# Computed binder variants against the bacterial methyltransferase TrmJ

The target is tRNA (cytidine/uridine-2'-O-)-methyltransferase TrmJ from Bacteria.

Target sequence: MNRTKPELQIRPHAMNDHNPLDAIVVVLHRPRKLVNIAGAVRAMKNMGLHRLRLVQPAEYNAYEIEGIAHRSADVLSATSIHATLDDALADAIFVAGTTARMREAGPPAATPRALAPGLLARAADGPVALLFGPEDNGLTNPELDRCHALLSIPADPAYPSLNLAQAVLLVAYELRMAGDLATPAPRRARQPAAAAQLEDLFGAIERALWGVEFFKSHQAEAMLRTLRSLTHRAEPEVREAALLKAMALETLNFLRRKGVAPGLRPAEPGATRSIHGRQDHEGHADREANT

Starting design, a minibinder: MTDEEVKEALKYIYEHAESMSDEEAKKYIKALKKNPKEFVKNVSPKALERLERLAETIEDPEVKYLILLLIAFAKHREYLEK

Every structure and every outcome below is computed by a structure prediction model, so statements about binding are reasonable guesses and not measurements.

## H76F

The first design replaces His76 of the binder with phenylalanine, and it underperforms the starting design in silico by a wide margin. His76 lies on helix 5, the binder's last helix. In the starting design it hydrogen-bonds to the target's Tyr60 and to the backbone of the target's Thr79, and it also rests against Tyr60, Thr79 and Ile81. With phenylalanine the model finds no placement it trusts. Phenylalanine keeps an aromatic ring but cannot make either hydrogen bond, which probably contributes to the loss. The starting design remains the current lead.

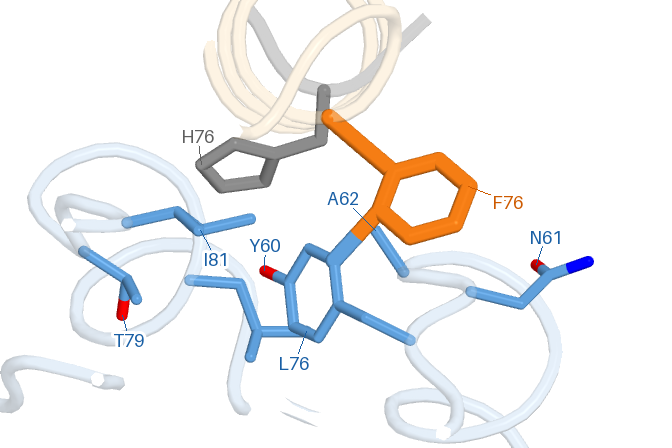
Close-up of H76F, with the old side chain in gray, the new one in orange and target residues including Tyr60, Thr79 and Ile81 in blue. Here and below, any dashes link polar atoms that lie close in one sampled model; the text counts only contacts that most of the models share.

## L69I

Changing Leu69 to isoleucine is predicted to impair binding severely. This helix 5 leucine sits against the target's Glu66 and Ala73, both on helices. Isoleucine has the same size and the same greasy character, yet the predicted pose is lost. What differs is the shape, since isoleucine branches closer to the backbone, so the likeliest inference is that this spot is sensitive to side-chain shape. The starting design still leads.

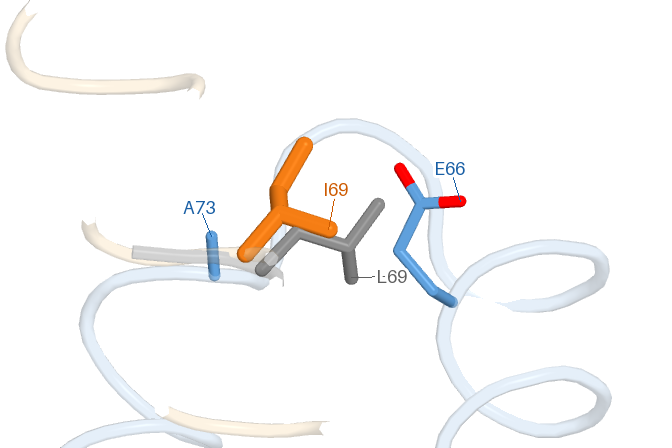
Close-up of L69I beside the target's Glu66 and Ala73.

## L69H

At the same position, histidine is far inferior to the current lead by the score. The leucine it replaces makes nonpolar contact with the target's Ala73 and with Glu66. Once histidine is there, the model cannot dock the binder with any confidence. A polar ring is a poor substitute for a compact greasy side chain next to an alanine, which may explain the drop. The change is not kept.

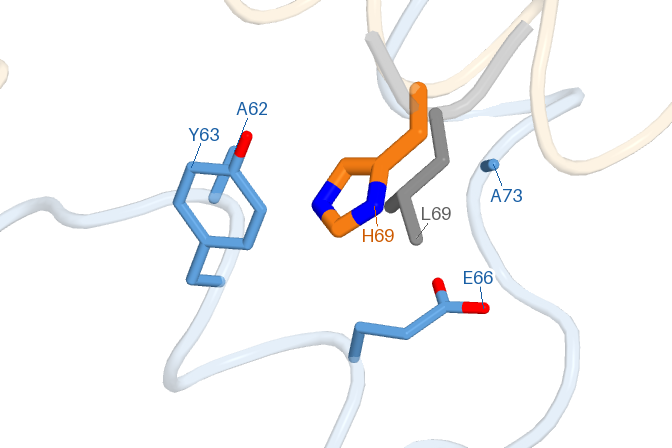
Close-up of L69H with the target's Ala62, Tyr63, Glu66 and Ala73.

## Y79D

Here Tyr79, near the end of helix 5, becomes aspartate, and the design falls far behind the current lead in silico. The tyrosine lies against the target's Tyr60, in a loop, and Ile81, in a strand. Aspartate leaves no dependable pose in which those contacts could be read. It is small and negatively charged, with no ring to cover an aromatic and an aliphatic neighbor, and that plausibly accounts for the result. Tyr79 stays.

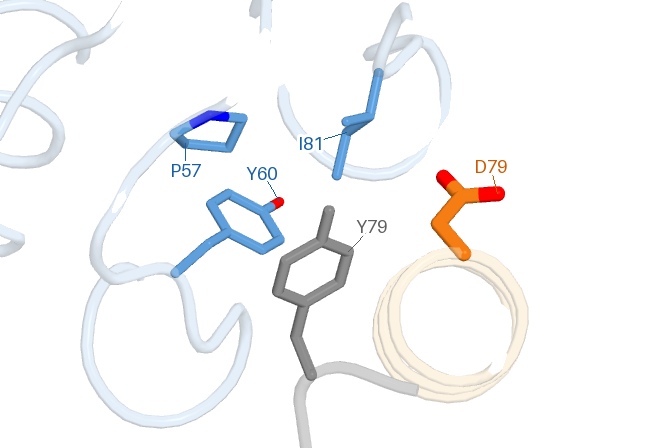
Close-up of Y79D, laid onto the earlier design's pose, with the target's Pro57, Tyr60 and Ile81.

## E62M/H76L/Y79G/L80E

Four helix 5 changes are made together, and the combined design is predicted to bind far less well than the current lead. Before the changes, Glu62 forms a salt bridge with the target's Arg71, His76 hydrogen-bonds to Tyr60 and to the backbone of Thr79, Tyr79 covers Tyr60 and Ile81, and Leu80 touches Asn61. The model gives no reliable arrangement for the replacements. Methionine cannot form a salt bridge, leucine cannot hydrogen-bond through its side chain, and glycine has no side chain to pack. Any of these could matter, but the design does not separate them. All four are dropped.

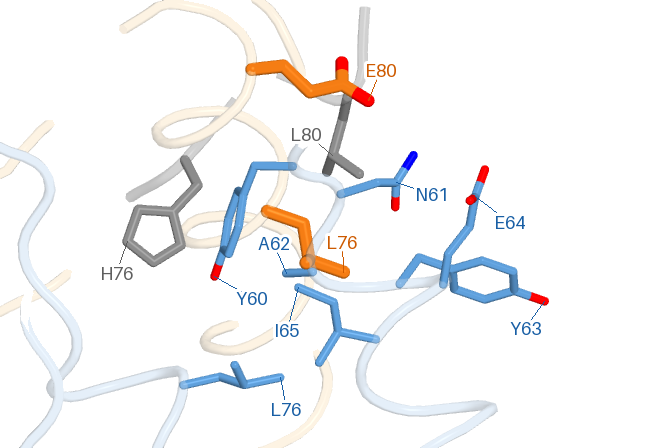
Close-up of H76L and L80E, laid onto the earlier design's pose, with target residues including Tyr60, Asn61 and Leu76.

## K75V

Valine in place of Lys75 makes the design much inferior by the score. Lys75, also on helix 5, uses its side chain to hydrogen-bond to the backbone of the target's Ser77. After the change, the binder has no confidently predicted position on the target. Valine is short and nonpolar and cannot replace that hydrogen bond, a reasonable explanation for the fall. The lead is unchanged.

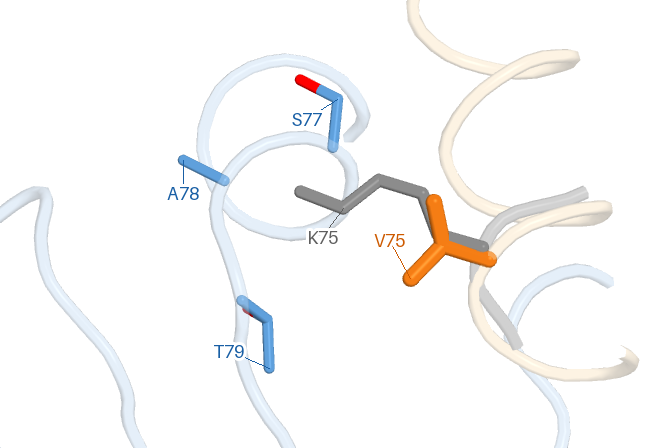
Close-up of K75V, laid onto the earlier design's pose, with the target's Ser77, Ala78 and Thr79.

## E62L/A72L/Y79R/L80F

This set of helix 5 changes underperforms the current lead in silico, again by a large margin. Glu62 and Tyr79 start with the contacts already described, Ala72 fits against the target's Leu76 and Ser77, and Leu80 meets Asn61. None of the new side chains can be assigned a trustworthy contact. Leucine removes the charge that pairs with Arg71, and it is also bulkier than the alanine at position 72; arginine gives up the aromatic ring at 79. These are possible causes only, because the changes were tested together. None is carried forward.

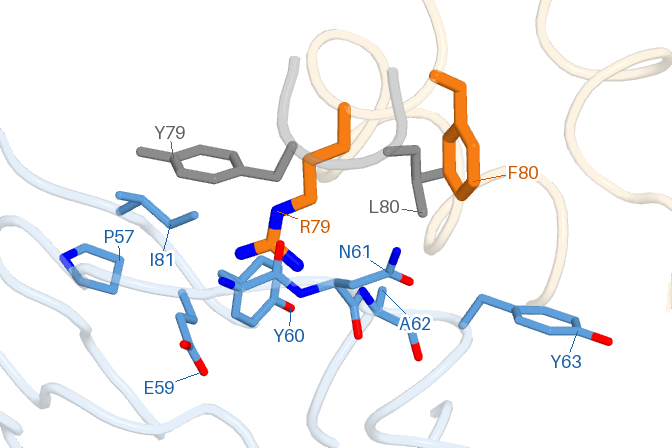
Close-up of Y79R and L80F, laid onto the earlier design's pose, with target residues including Tyr60, Asn61 and Ile81.

## L69N

Asparagine at position 69 is predicted to impair binding strongly relative to the current lead. The original leucine rests on the target's Glu66 and Ala73; with asparagine, the model's confidence in the complex disappears. Asparagine is close to leucine in size but polar, so the loss of greasy surface beside Ala73 is a likely factor. Leu69 is retained.

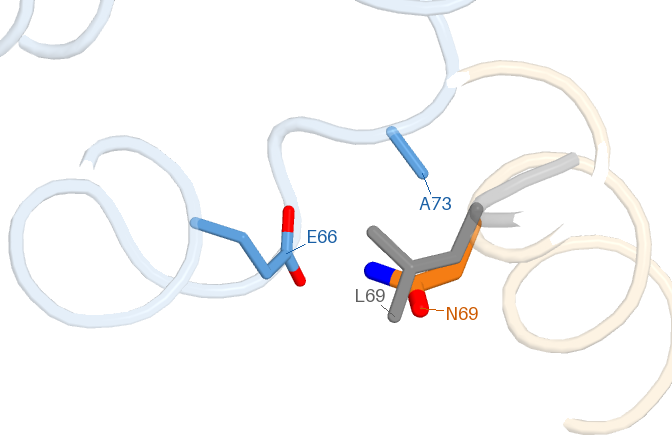
Close-up of L69N beside the target's Glu66 and Ala73.

## F73Q

Replacing Phe73 with glutamine gives a design that outperforms the current lead in silico. In the starting design this helix 5 phenylalanine lies on the target's Ala62 and Tyr63, two helical residues. Glutamine keeps the contact with Tyr63 and gives up the one with Ala62. Elsewhere, the binder's Tyr79 reaches the target's Pro57, while His76 loses its hydrogen bond to Tyr60 and its packing on Thr79. A flexible polar side chain may suit this site better than a large greasy one, though the listed contacts, with gains and losses, do not settle the reason. F73Q is carried forward, and the design containing it becomes the current lead.

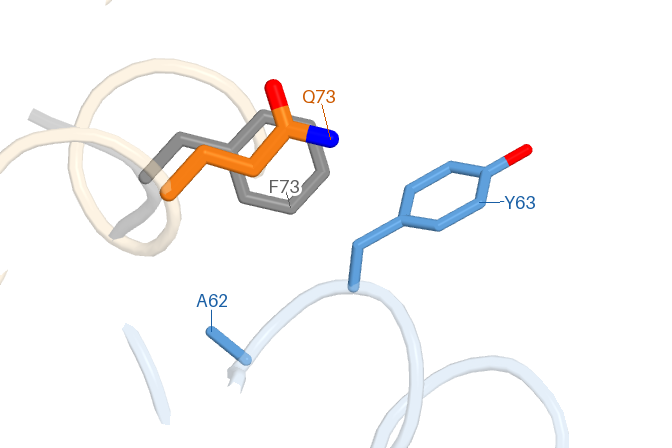
Close-up of F73Q with the target's Ala62 and Tyr63.

## H76Y

On the new lead, His76 is changed to tyrosine, and the result is far inferior by the score. In this lead, His76 packs against the target's Tyr60, Ser80 and Ile81 and hydrogen-bonds to the backbone of Thr79. The tyrosine version has no pose the model stands behind. Tyrosine is aromatic and can hydrogen-bond, but it is larger, so it may not fit this position without other adjustments. The lead keeps His76.

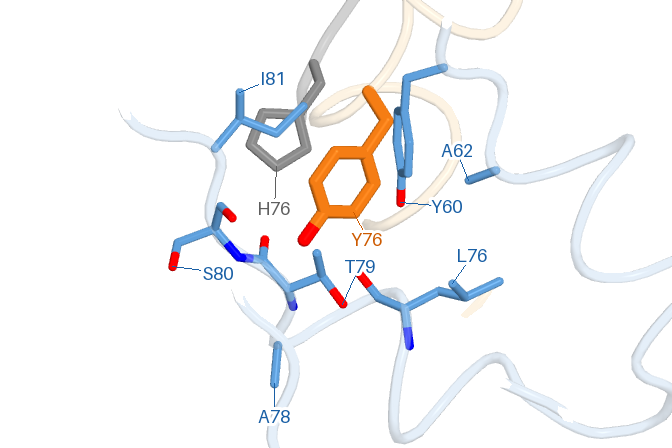
Close-up of H76Y, laid onto the earlier design's pose, with target residues including Tyr60, Thr79, Ser80 and Ile81.

## K75L

Leucine at position 75 leaves the design well behind the current lead in predicted binding. Lys75 still hydrogen-bonds to the backbone of the target's Ser77 in this lead, and leucine yields no confident complex. Leucine is larger than the valine tried earlier but equally unable to hydrogen-bond through its side chain, which fits the same inference. Lys75 remains.

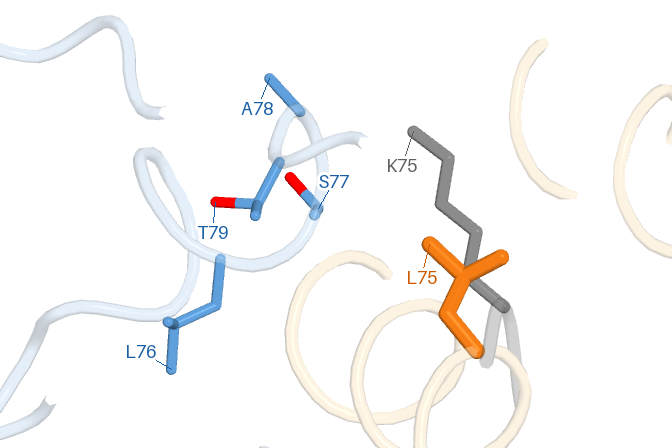
Close-up of K75L, laid onto the earlier design's pose, with the target's Leu76, Ser77, Ala78 and Thr79.

## L69V/A72L/K75L/K82R

This four-part design is also far weaker than the current lead in silico. Leu69 contacts the target's Glu66 and Ala73, Ala72 contacts Leu76 and Ser77, and Lys75 hydrogen-bonds to the backbone of Ser77. Lys82, in the loop at the end of the binder, comes only marginally near Ala58. No credible pose survives the combination. K75L was far worse by itself, so it may be enough to account for the outcome; what the other three changes add cannot be told. The lead stands.

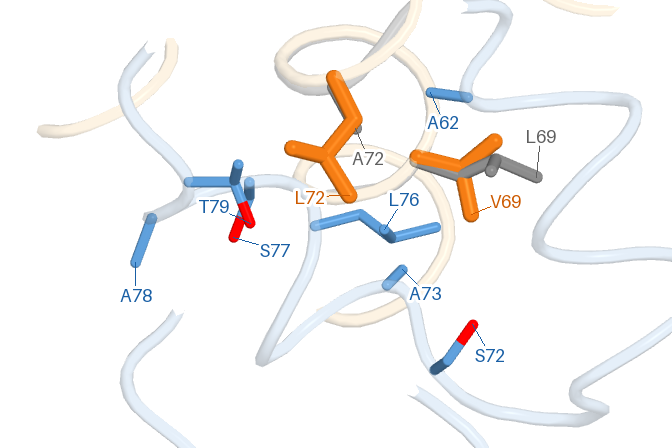
Close-up of L69V and A72L, laid onto the earlier design's pose, with target residues including Ala73, Leu76 and Ser77.

## K75S

Serine for Lys75 is predicted to impair binding by a large amount. The lysine's hydrogen bond to the backbone of the target's Ser77 is the contact at stake, and the model offers no firm pose with serine. Serine can hydrogen-bond, but it is much shorter and uncharged, so reach probably matters here as well as polarity. The change is rejected.

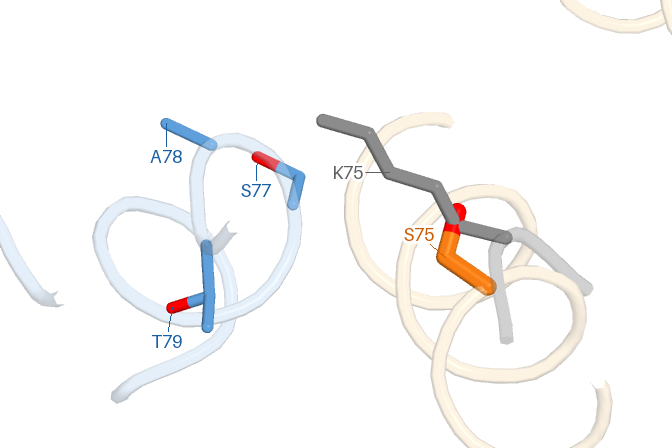
Close-up of K75S, laid onto the earlier design's pose, with the target's Ser77, Ala78 and Thr79.

## K33Y/F39Y/Y65R/H76Y

Four changes spread over helices 2, 3 and 5 produce a design that is far superior to the current lead by the score. Lys33, which only grazes the target's Tyr63, becomes a tyrosine that packs on it. Phe39 has no steady target contact, and its tyrosine replacement only skirts Tyr63. Tyr65 gives up hydrogen bonds to Glu66 and to the backbone of Ser72 and Ala73; arginine forms a salt bridge with Glu66 instead. Tyr76 packs on Tyr60 and Ile81, without the histidine's hydrogen bond to Thr79.

Around them, the binder's Leu69 gains Ala62, and Tyr79 gains His82 and Ala83 but leaves Tyr60. Glu62 loses its salt bridge with Arg71, and Ala72 its contact with Ser77. Opposite charges at Arg65 and Glu66 and paired rings at Tyr33 and Tyr63 are plausible contributors, but the gain belongs to the set. H76Y alone was far worse, so its effect appears to depend on its companions. All four changes are carried forward with F73Q.

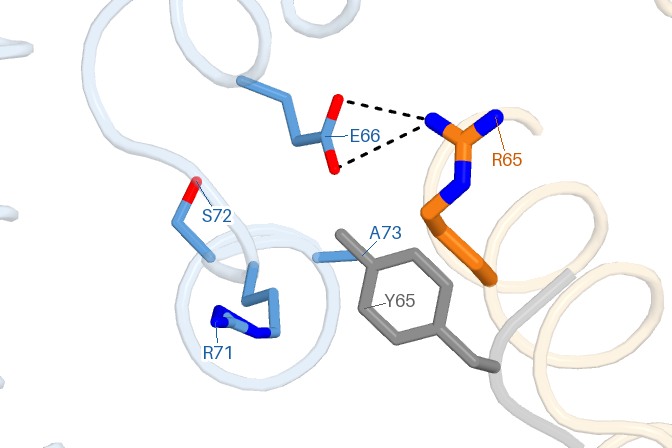
Close-up of Y65R with the target's Glu66, Arg71, Ser72 and Ala73.

## Y33F

Changing the new Tyr33 to phenylalanine makes the design underperform the current lead in silico, and by a wide margin. Tyr33, on helix 2, packs on the target's Tyr63, and Phe33 is predicted to do the same. The two side chains differ only by a hydroxyl group, so that group seems to matter, but the listed contacts do not show how. Tyr33 is kept.

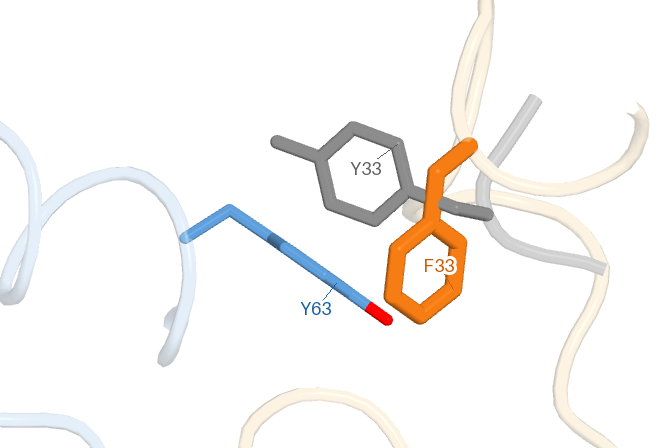
Close-up of Y33F beside the target's Tyr63.

## The best design and what this target wants

The best design overall carries K33Y, F39Y, Y65R, F73Q and H76Y. It is predicted to be far better than the starting design, with a confidently modelled interface.

Final design: MTDEEVKEALKYIYEHAESMSDEEAKKYIKALYKNPKEYVKNVSPKALERLERLAETIEDPEVKRLILLLIAQAKYREYLEK

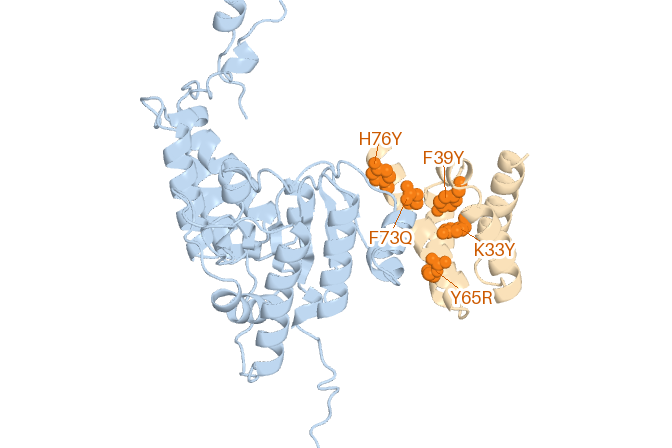
The whole final complex, with the target in pale blue, the binder in pale orange and the side chains that differ from the start as orange spheres.

The predictions favor a binder that lays one helix, here helix 5, along the target's surface from Glu66 to Ala83, with support from helix 2 at Tyr63.

Position 69 calls for leucine, set among the target's Ala62, Tyr63, Glu66 and Ala73. Isoleucine, histidine and asparagine each fail there alone, so both greasiness and shape appear to count. Position 75 favors lysine, whose side chain hydrogen-bonds to the backbone of Ser77; valine, leucine and serine are all predicted to be much worse.

Position 79 favors a tyrosine over Pro57, Ile81, His82 and Ala83. Aspartate is to be avoided, while glycine and arginine were seen only in failing combinations. Position 73 does better with glutamine than with phenylalanine, and in the final design its side chain also hydrogen-bonds to the backbone of Ala62.

Position 33 favors tyrosine over phenylalanine against Tyr63. Arginine at 65, paired with Glu66, and tyrosine at 76, against Tyr60 and Ile81, belong to the successful set, but neither is proven individually. Position 76 depends on context: histidine served the earlier leads, and tyrosine succeeded only with its companions.

Leu68 and Ile71 also contact the target, around Ala73 and Ser77, but were never varied, so the predictions only suggest leaving them alone. Leucine at 72 appeared only in failing combinations, which makes it a doubtful choice and not a demonstrated fault.